Q: What is the target?

A: BetI, a helix-turn-helix transcriptional regulator from Archaea. The binder is a nanobody, and every structure and change in binding discussed here is computed, not measured in a lab.

Q: The target sequence is: MPKVLPEYKEEAKKRIIAAGVEVMSEKGYSQTTMEDIAANLGVSKGALYLYFKSKEDLIVESAKNMQSHLSQLRRMQVDASPERSPLDVWIEIMDNFLPFDPKINALYFELVAITERNPEINKISAKNLGEEIEMIEHEIASQQQKGQICTDADPRTIAVAMISIFNGLRLMNVLGVDRNEIRKRWIEMGQIMLGIKD

The starting nanobody is: DVQLVESGGGLVQPGGSLRLSCAASGFTSSNNNVGWFRQAPGKEREFIGTILDPFYGPWYAVSEKGRFTISRDNSKNTLYLQMNSLRPEDTAVYYCARTSSEDRKNEKLYWGQGTLVTVSS

Computed backbone of the complex, before any changes:
């Protein structure tokens, strides 16, 4: 009786999103068409529209999926392993999360730049940022209370600074700064902000 | 009602290998992360790693030191943990856990029963 299994449909959406991000990272968001994405997948444009109404819809869905996975990961890292070194968590983020692909990072900044003129992308981006700030803020406050870090700075200030530094390092990756230099600076900034000496 | 069942534990000698399985039943979603954890006697539960999504690949805790590999078989709704070069300090009860996709703000981890791995001569 099932016409399309939910898992099958979600797998198709993920493949379409992956193709879309690949094409956009090469051509830029503005220059990419739904036809380009369909061609990359070897499917008709009509087949693509069964899943997404526009490239904007594709990006919004991609942003929702990314945030869901990161939120779930953070719960596993933090709530289930409370005795982990805060600096190890800080390093783990850099070592696992960032692929250090300048094309992907450039696409990220292009999408940020258009949010003022794109209400759907703006809405999901603002929501995701707010959730990330809250998650990090909560974790920093908990680590301060447990004495795991040696700073009494406002946890929200630390959360905003962490996100700002990460995005600044992403920009440096786009501009050709070496991966090892970026990783080194990330670790050193974590030590400073969390009050941890080497 | 979500159930996770770990299997594959047992007694193994140092330097040996073991593959653990985590089968999920009663709940299937490609958006739910399933992760591996362990708890050695008298110690806190330790995160080992997870697979975020087939597109993003696995995420490992820094402490795992590259001896463990996580993979997933979506057709069987099963997560695997391949452990190589085992050491006595790897002796622990190994658990898998997942989140609920239904309420992201109040997400709780759903734990399996665990499978014991003993690394001893």
């Amino acid at each position: 009786m099932p016409k399309v299994l939910p898992e099958y449909k979600e797998e198709a959406k993920k493949r379409i999103i992956a193709a879309g991000v690949e094409v956009m990272s090469e051509k830029g968001y503005s220059q990419t068409t739904m036809e380009d994405i369909a061609a990359n997948l070897g499917v008709s444009k009509g087949a693509l529209y069964l899943y997404f109404k526009s490239k904007e819809d594709l990006i919004v869905e991609s942003a929702k999926n990314m945030q869901s996975h990161l939120s779930q990961l953070r719960r596993m890292q933090v709530d289930a392993s409370p005795e982990r070194s805060p600096l190890d968590v800080w390093i783990e983020i850099m070592d696992n999360f960032l692929p250090f692909d300048p094309k992907i990072n450039a696409l990220y900044f292009e999408l940020v730049a258009i949010t003022e003129r794109n209400p759907e992308i703006n809405k999901i981006s603002a929501k995701n940022l707010g959730e990330e700030i809250e998650m990090i803020e909560h974790e920093i406050a908990s680590q301060q209370q447990k004495g795991q870090i040696c700073t009494d700075a406002d946890p929200r200030t630390i959360a905003v600074a962490m996100i700002s530094i990460f995005n600044g390092l992403r920009l440096m990756n786009v501009l050709g700064v070496d991966r090892n230099e970026i990783r080194k600076r990330w670790i050193e900034m974590g030590q400073i902000m969390l009050g941890i000496k080497d | 009602d979500v159930q996770l069942v770990e299997s594959g534990g047992g007694l193994v000698q140092p330097g040996g290998s073991l593959r653990l399985s985590c089968a999920a039943s009663g709940f299937t979603s490609s958006n739910n992360n399933v992760g591996w954890f362990r708890q050695a006697p008298g110690k806190e539960r330790e995160f080992i790693g997870t697979i975020l999504d087939p597109f993003y690949g696995p995420w490992y805790a820094v402490s795992e030191k590259g001896r463990f590999t996580i993979s997933r078989d979506n057709s069987k709704n099963t997560l695997y943990l391949q452990m190589n070069s085992l050491r006595p300090e790897d002796t622990a009860v190994y658990y898998c856990a997942r989140t609920s996709s239904e309420d992201r703000k109040n997400e709780k981890l759903y734990w399996g029963q665990g499978t014991l791995v003993t690394v001893s001569s």

Where do they meet?

A: On a mostly helical surface. With each chain numbered sequentially, not by an antibody scheme, the binder's CDR1 lies by target K14, H69 and Q72, and CDR2 reaches target M66, L73 and the helix bearing E92 to F97. Framework F37 and F47 cover target M76, while CDR3 meets target Q72, R75 and M76. Each round mutates the parent, the best nanobody so far.

Q: Do T to L at position 50 and L to Y at position 52 leave the target more firmly bound?

A: No, less firmly, the predictions say, so the parent stays. In CDR2, L50 adds target L73 to the M76 contact that threonine makes, and Y52 touches L73 as leucine does. Binder F47, however, loses both of those target residues, so the larger side chains may be displacing it.

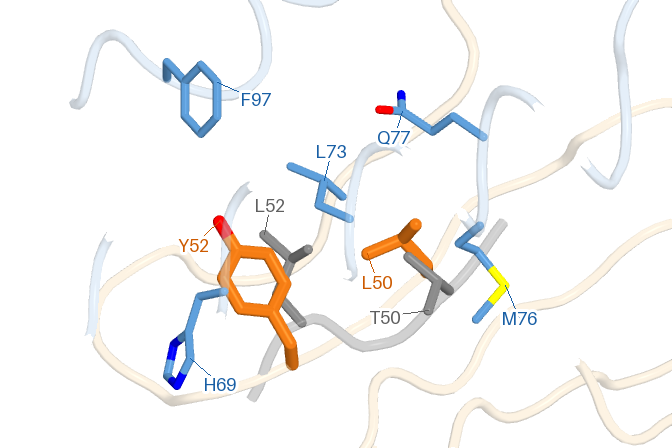
T to L at position 50 and L to Y at position 52, with old side chains gray, new ones orange, and target residues including L73 and M76 blue. Here and below, any dashes link polar atoms that lie close in one sampled model; the discussion ignores those that don't recur across predictions.

Q: Would N to T at position 32 and G to S at position 35 tighten or loosen the grip?

A: Loosen it, by prediction, and neither is kept. Before and after, these CDR1 positions only graze target Q72 and M76, respectively. Binder F47 and T50 both lose target M76, which suggests an indirect cost in neighboring packing.

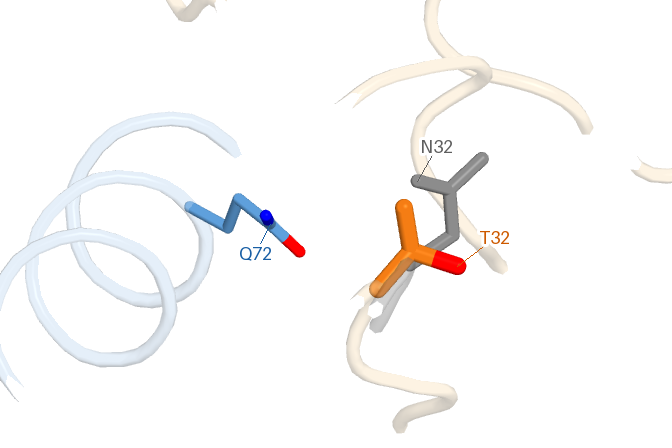
N to T at position 32, beside target Q72.

Q: Give a verdict on N to T at position 33 with L to D at position 109: tighter, looser or the same?

A: About the same in predicted binding, so the parent stands. Binder T33 still hydrogen-bonds to target H69 and Q72 and adds packing against M76. In CDR3, D109 trades leucine's contact with target M76 for a salt bridge to R75, but sits near the target's negative D79. The gains and costs may cancel.

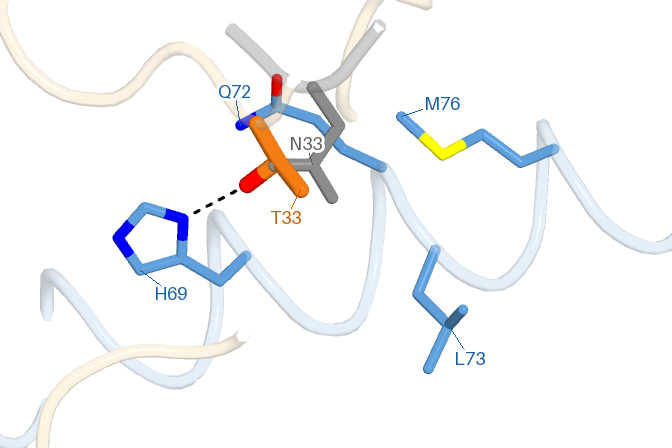
N to T at position 33, with target H69, Q72, L73 and M76.

Q: Is the target held more firmly with N to Y at position 33 and W to Y at position 59?

A: No, about as firmly in the model, and the parent is unchanged. Binder Y33 keeps a hydrogen bond to target H69 and rests against H69 and Q72. Binder Y59 loses target I93 but retains tryptophan's contacts with L73, E92, N96 and F97, adding a hydrogen bond to Q77. A smaller aromatic ring appears to do much of the same job.

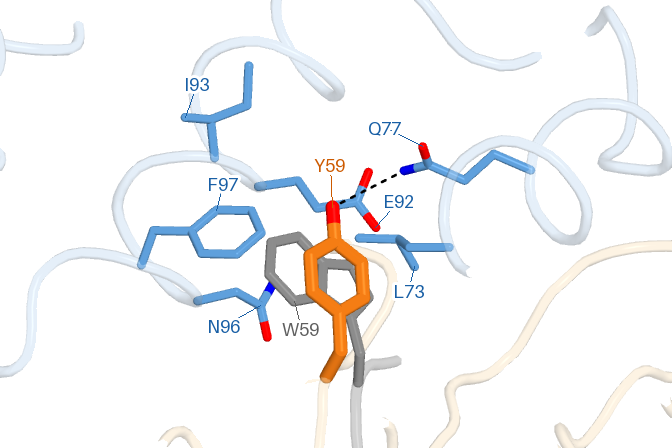
W to Y at position 59, among target L73, Q77, E92, I93, N96 and F97.

Q: Would F to L at position 55 and L to F at position 109 strengthen or weaken the hold?

A: Likely neither, as computed, so they are not carried forward. Binder L55 reaches target A18, where phenylalanine has no steady partner, and binder position 109 moves from target M76 to D79 and A80. CDR1 meanwhile loses backbone hydrogen bonds to target Q72, possibly offsetting the new packing.

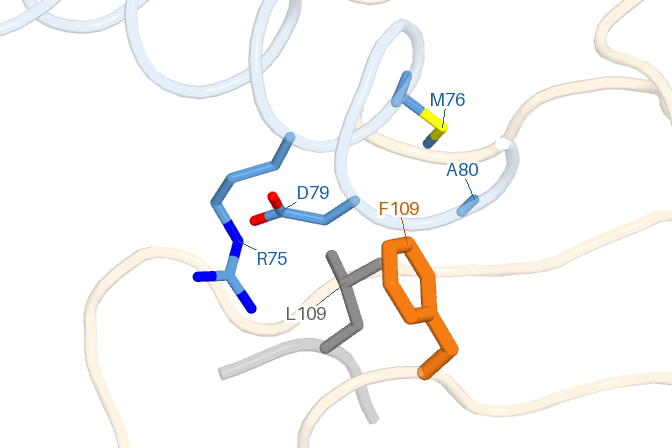
L to F at position 109, near target R75, M76, D79 and A80.

Q: What is the verdict on T to K at position 28 with Y to F at position 56?

A: Tighter in the predictions, and this becomes the parent. Binder T28 only brushes target E7, and K28 has no steady contact. Binder F56 keeps target M66 and adds L98. Shedding the hydroxyl plausibly suits these nonpolar neighbors, though the round does not separate the two mutations.

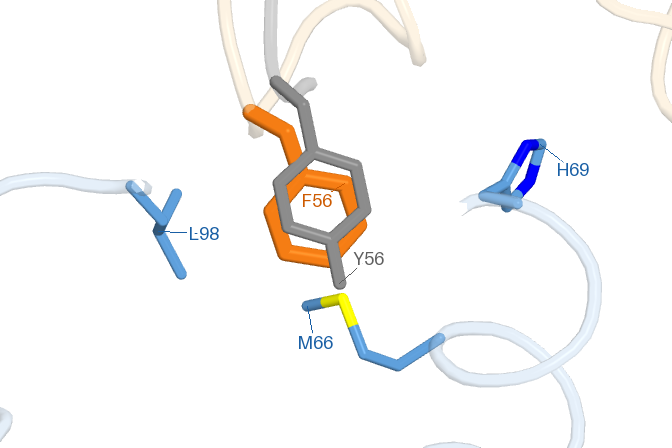
Y to F at position 56, with target M66, H69 and L98.

Q: Do N to I at position 31 and G to S at position 35 give firmer binding than this parent has?

A: No, predicted binding is far weaker, and both are dropped. In the parent, the backbone of N31 hydrogen-bonds to target Q72, and G35 lies at the edge of target M76. The variant cannot be placed reliably, so there are no new contacts to explain the loss.

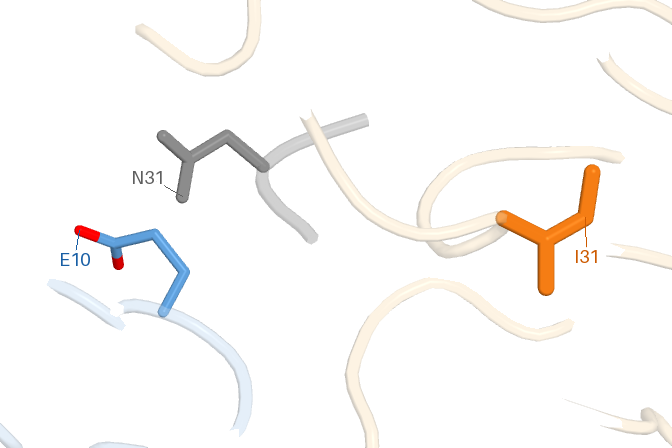
N to I at position 31, with the variant laid onto the parent's pose near target E10.

Q: Would N to S at position 33 and P to H at position 58 tighten or loosen the grip?

A: Loosen it greatly, by prediction, so the parent remains. Binder N33 hydrogen-bonds to target H69 and Q72, while binder P58 scarcely meets target N96. No trustworthy arrangement emerges for the variant. Replacing a rigid proline beside binder W59 might unsettle CDR2, but that is conjecture.

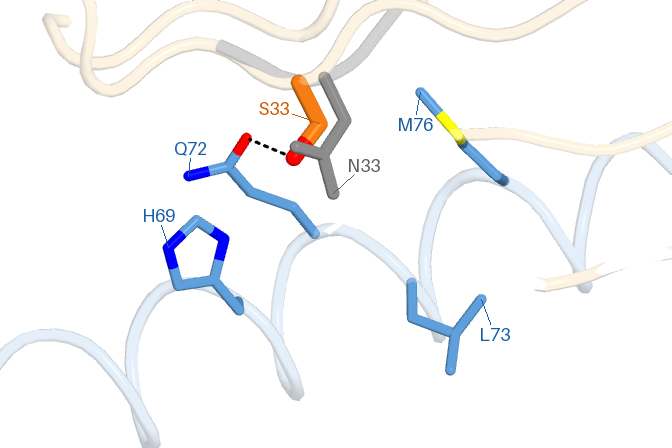
N to S at position 33, with target H69, Q72, L73 and M76.

Q: Tighter, looser or the same for N to L at position 33 with T to V at position 99?

A: Tighter, as modelled, and both pass into the new parent. Binder L33 gives up the hydrogen bond to target H69, keeps its backbone bond to Q72, and nestles against H69, Q72 and L73. Binder V99 loses threonine's hydrogen bond to target Q72 but lies against Q72 and R75. The pair seems to gain by covering the carbon-rich parts of these largely polar side chains.

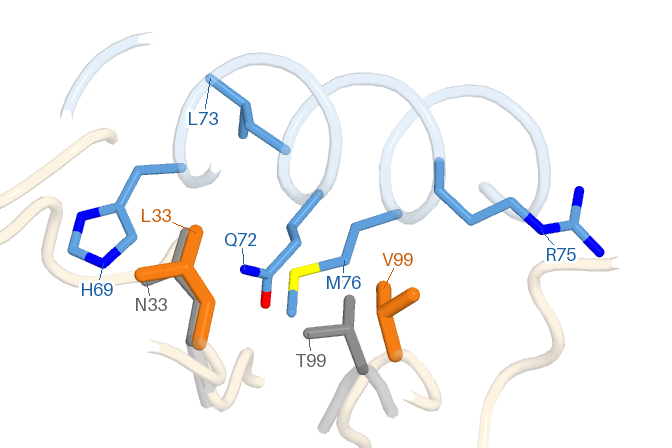
N to L at position 33 and T to V at position 99, with target H69, Q72, L73, R75 and M76.

Q: Is the target bound more firmly with W to M at position 59 and L to I at position 109?

A: No, less firmly in the model, so the parent stays. Binder M59 keeps target N96 and F97 but loses L73, I93 and E92, hydrogen bond included. Binder I109 adds target R75 to M76 and D79, and the nanobody shifts on the site. A flexible chain probably cannot fill the space of a broad ring.

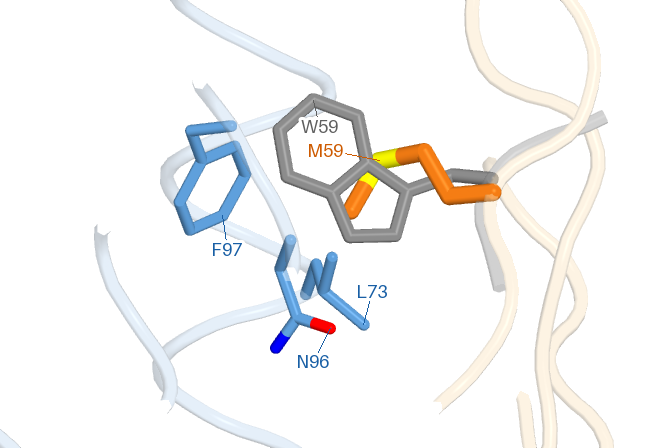
W to M at position 59, with the parent laid onto the new pose beside target L73, N96 and F97.

Q: Would K to N at position 28 and V to L at position 34 tighten or loosen the hold?

A: Likely neither, according to the predictions, and the parent is retained. Binder K28 only skims target Y8, and N28 finds no lasting partner. Either residue at binder position 34 hardly reaches target M76. Both positions look peripheral to the interface.

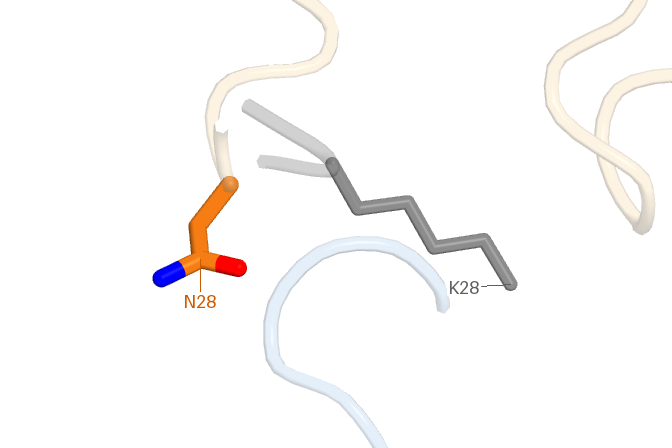
K to N at position 28, with the parent laid onto the new pose and no target residue close enough to draw.

Q: What is the verdict on D to S at position 53 with W to R at position 59?

A: Far looser, as computed, and the pair is set aside. In the parent, the backbone of D53 bonds to target H69, and W59 sits among target L73, I93 and F97. The variant has no dependable placement. Burying a charge in that nonpolar patch could be costly, even with target E92 nearby.

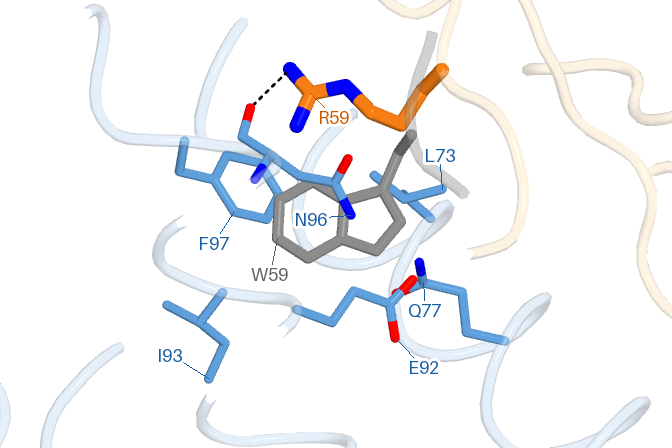
W to R at position 59, among target L73, E92, I93, N96 and F97.

Q: Do G to L at position 35 and W to V at position 59 leave the target more firmly bound?

A: No, far less firmly by prediction, so the parent stands. The variant's position on the target is too uncertain to read contacts from. Valine is probably too short to span target L73 to F97 as tryptophan does, and leucine may crowd glycine's spot near target M76. Either could be responsible.

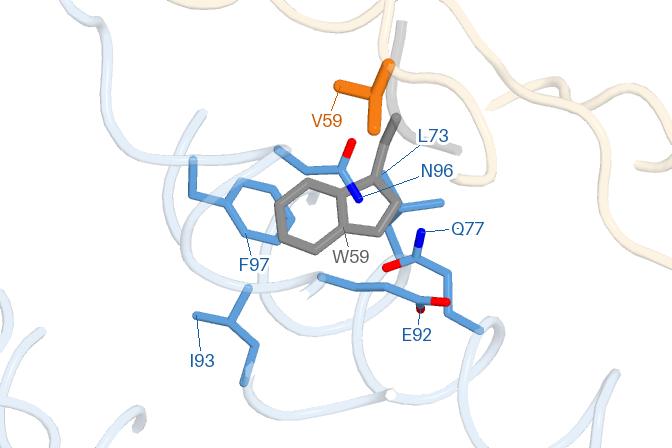
W to V at position 59, among target L73, E92, I93, N96 and F97.

Q: Would D to S at position 53 and E to S at position 107 tighten or loosen the grip?

A: Tighten it, the predictions say, making this the parent. Binder S53 only grazes target M66 and H69, and the backbone bond to H69 passes from binder position 53 to L52. Binder F55 trades target S62 for I104, while binder S107 keeps glutamate's backbone bond to target R75. CDR2 may be settling more snugly, though either mutation could contribute. Since S53 is tolerated here, arginine is the likelier cause of the earlier loss.

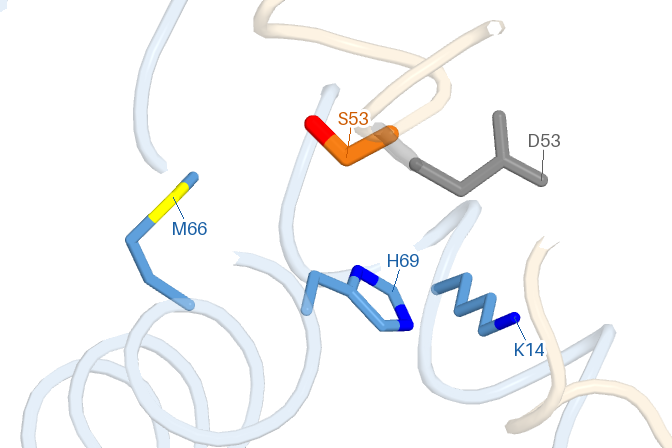
D to S at position 53, near target K14, M66 and H69.

Q: Tighter, looser or the same for L to Y at position 52 with F to V at position 56?

A: Looser in the model, so neither is kept. Binder Y52 retains target H69, L70 and L73 but loses M66. Binder V56 keeps target F97 but loses M66 and F100. Thinner coverage of this hydrophobic patch is a plausible cause.

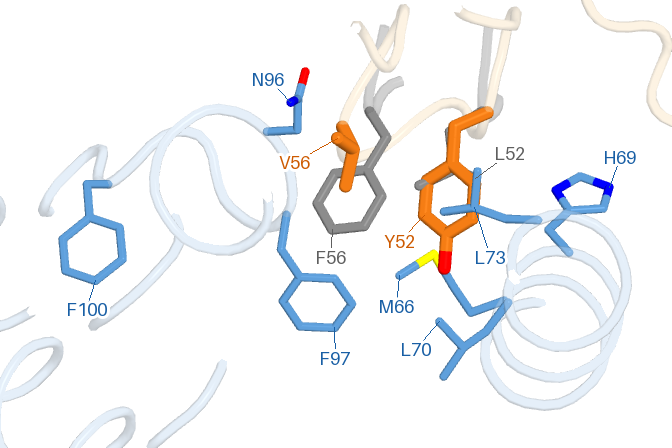
L to Y at position 52 and F to V at position 56, with target M66, H69, L70, L73, F97 and F100.

Q: Which design comes out best overall?

A: The one carrying K28, L33, S53, F56, V99 and S107. Its predicted binding is far better than the starting nanobody's, and its interface is modelled with confidence. The sequence is: DVQLVESGGGLVQPGGSLRLSCAASGFKSSNNLVGWFRQAPGKEREFIGTILSPFFGPWYAVSEKGRFTISRDNSKNTLYLQMNSLRPEDTAVYYCARVSSEDRKNSKLYWGQGTLVTVSS

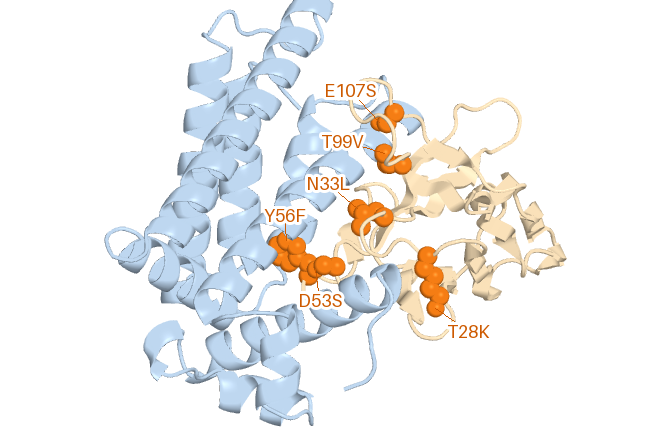
The whole final complex, with the target pale blue, the binder pale orange, and side chains that differ from the start as orange spheres.

Q: What does this target want from a binder?

A: The predictions favor broad nonpolar coverage, though paired mutations leave individual credit uncertain. Binder position 59 suits a large aromatic against target L73, E92, N96 and F97, with tyrosine apparently able to stand in for tryptophan. Binder L52 and F56 suit the patch around target M66, and binder L33 and V99 supply aliphatic packing around target Q72. Framework F37 and F47, never mutated here, cover target M76, and backbone hydrogen bonds tie the binder to target K14, H69, Q72, R75 and N96. Serines at binder positions 53 and 107 are together favored over acidic residues.

The predictions disfavor designs with a nonaromatic residue at binder position 59, tyrosine at 52, or serine or leucine in place of G35. Binder I31, S33, H58 and V56 also warrant caution, although each appears in only one pair.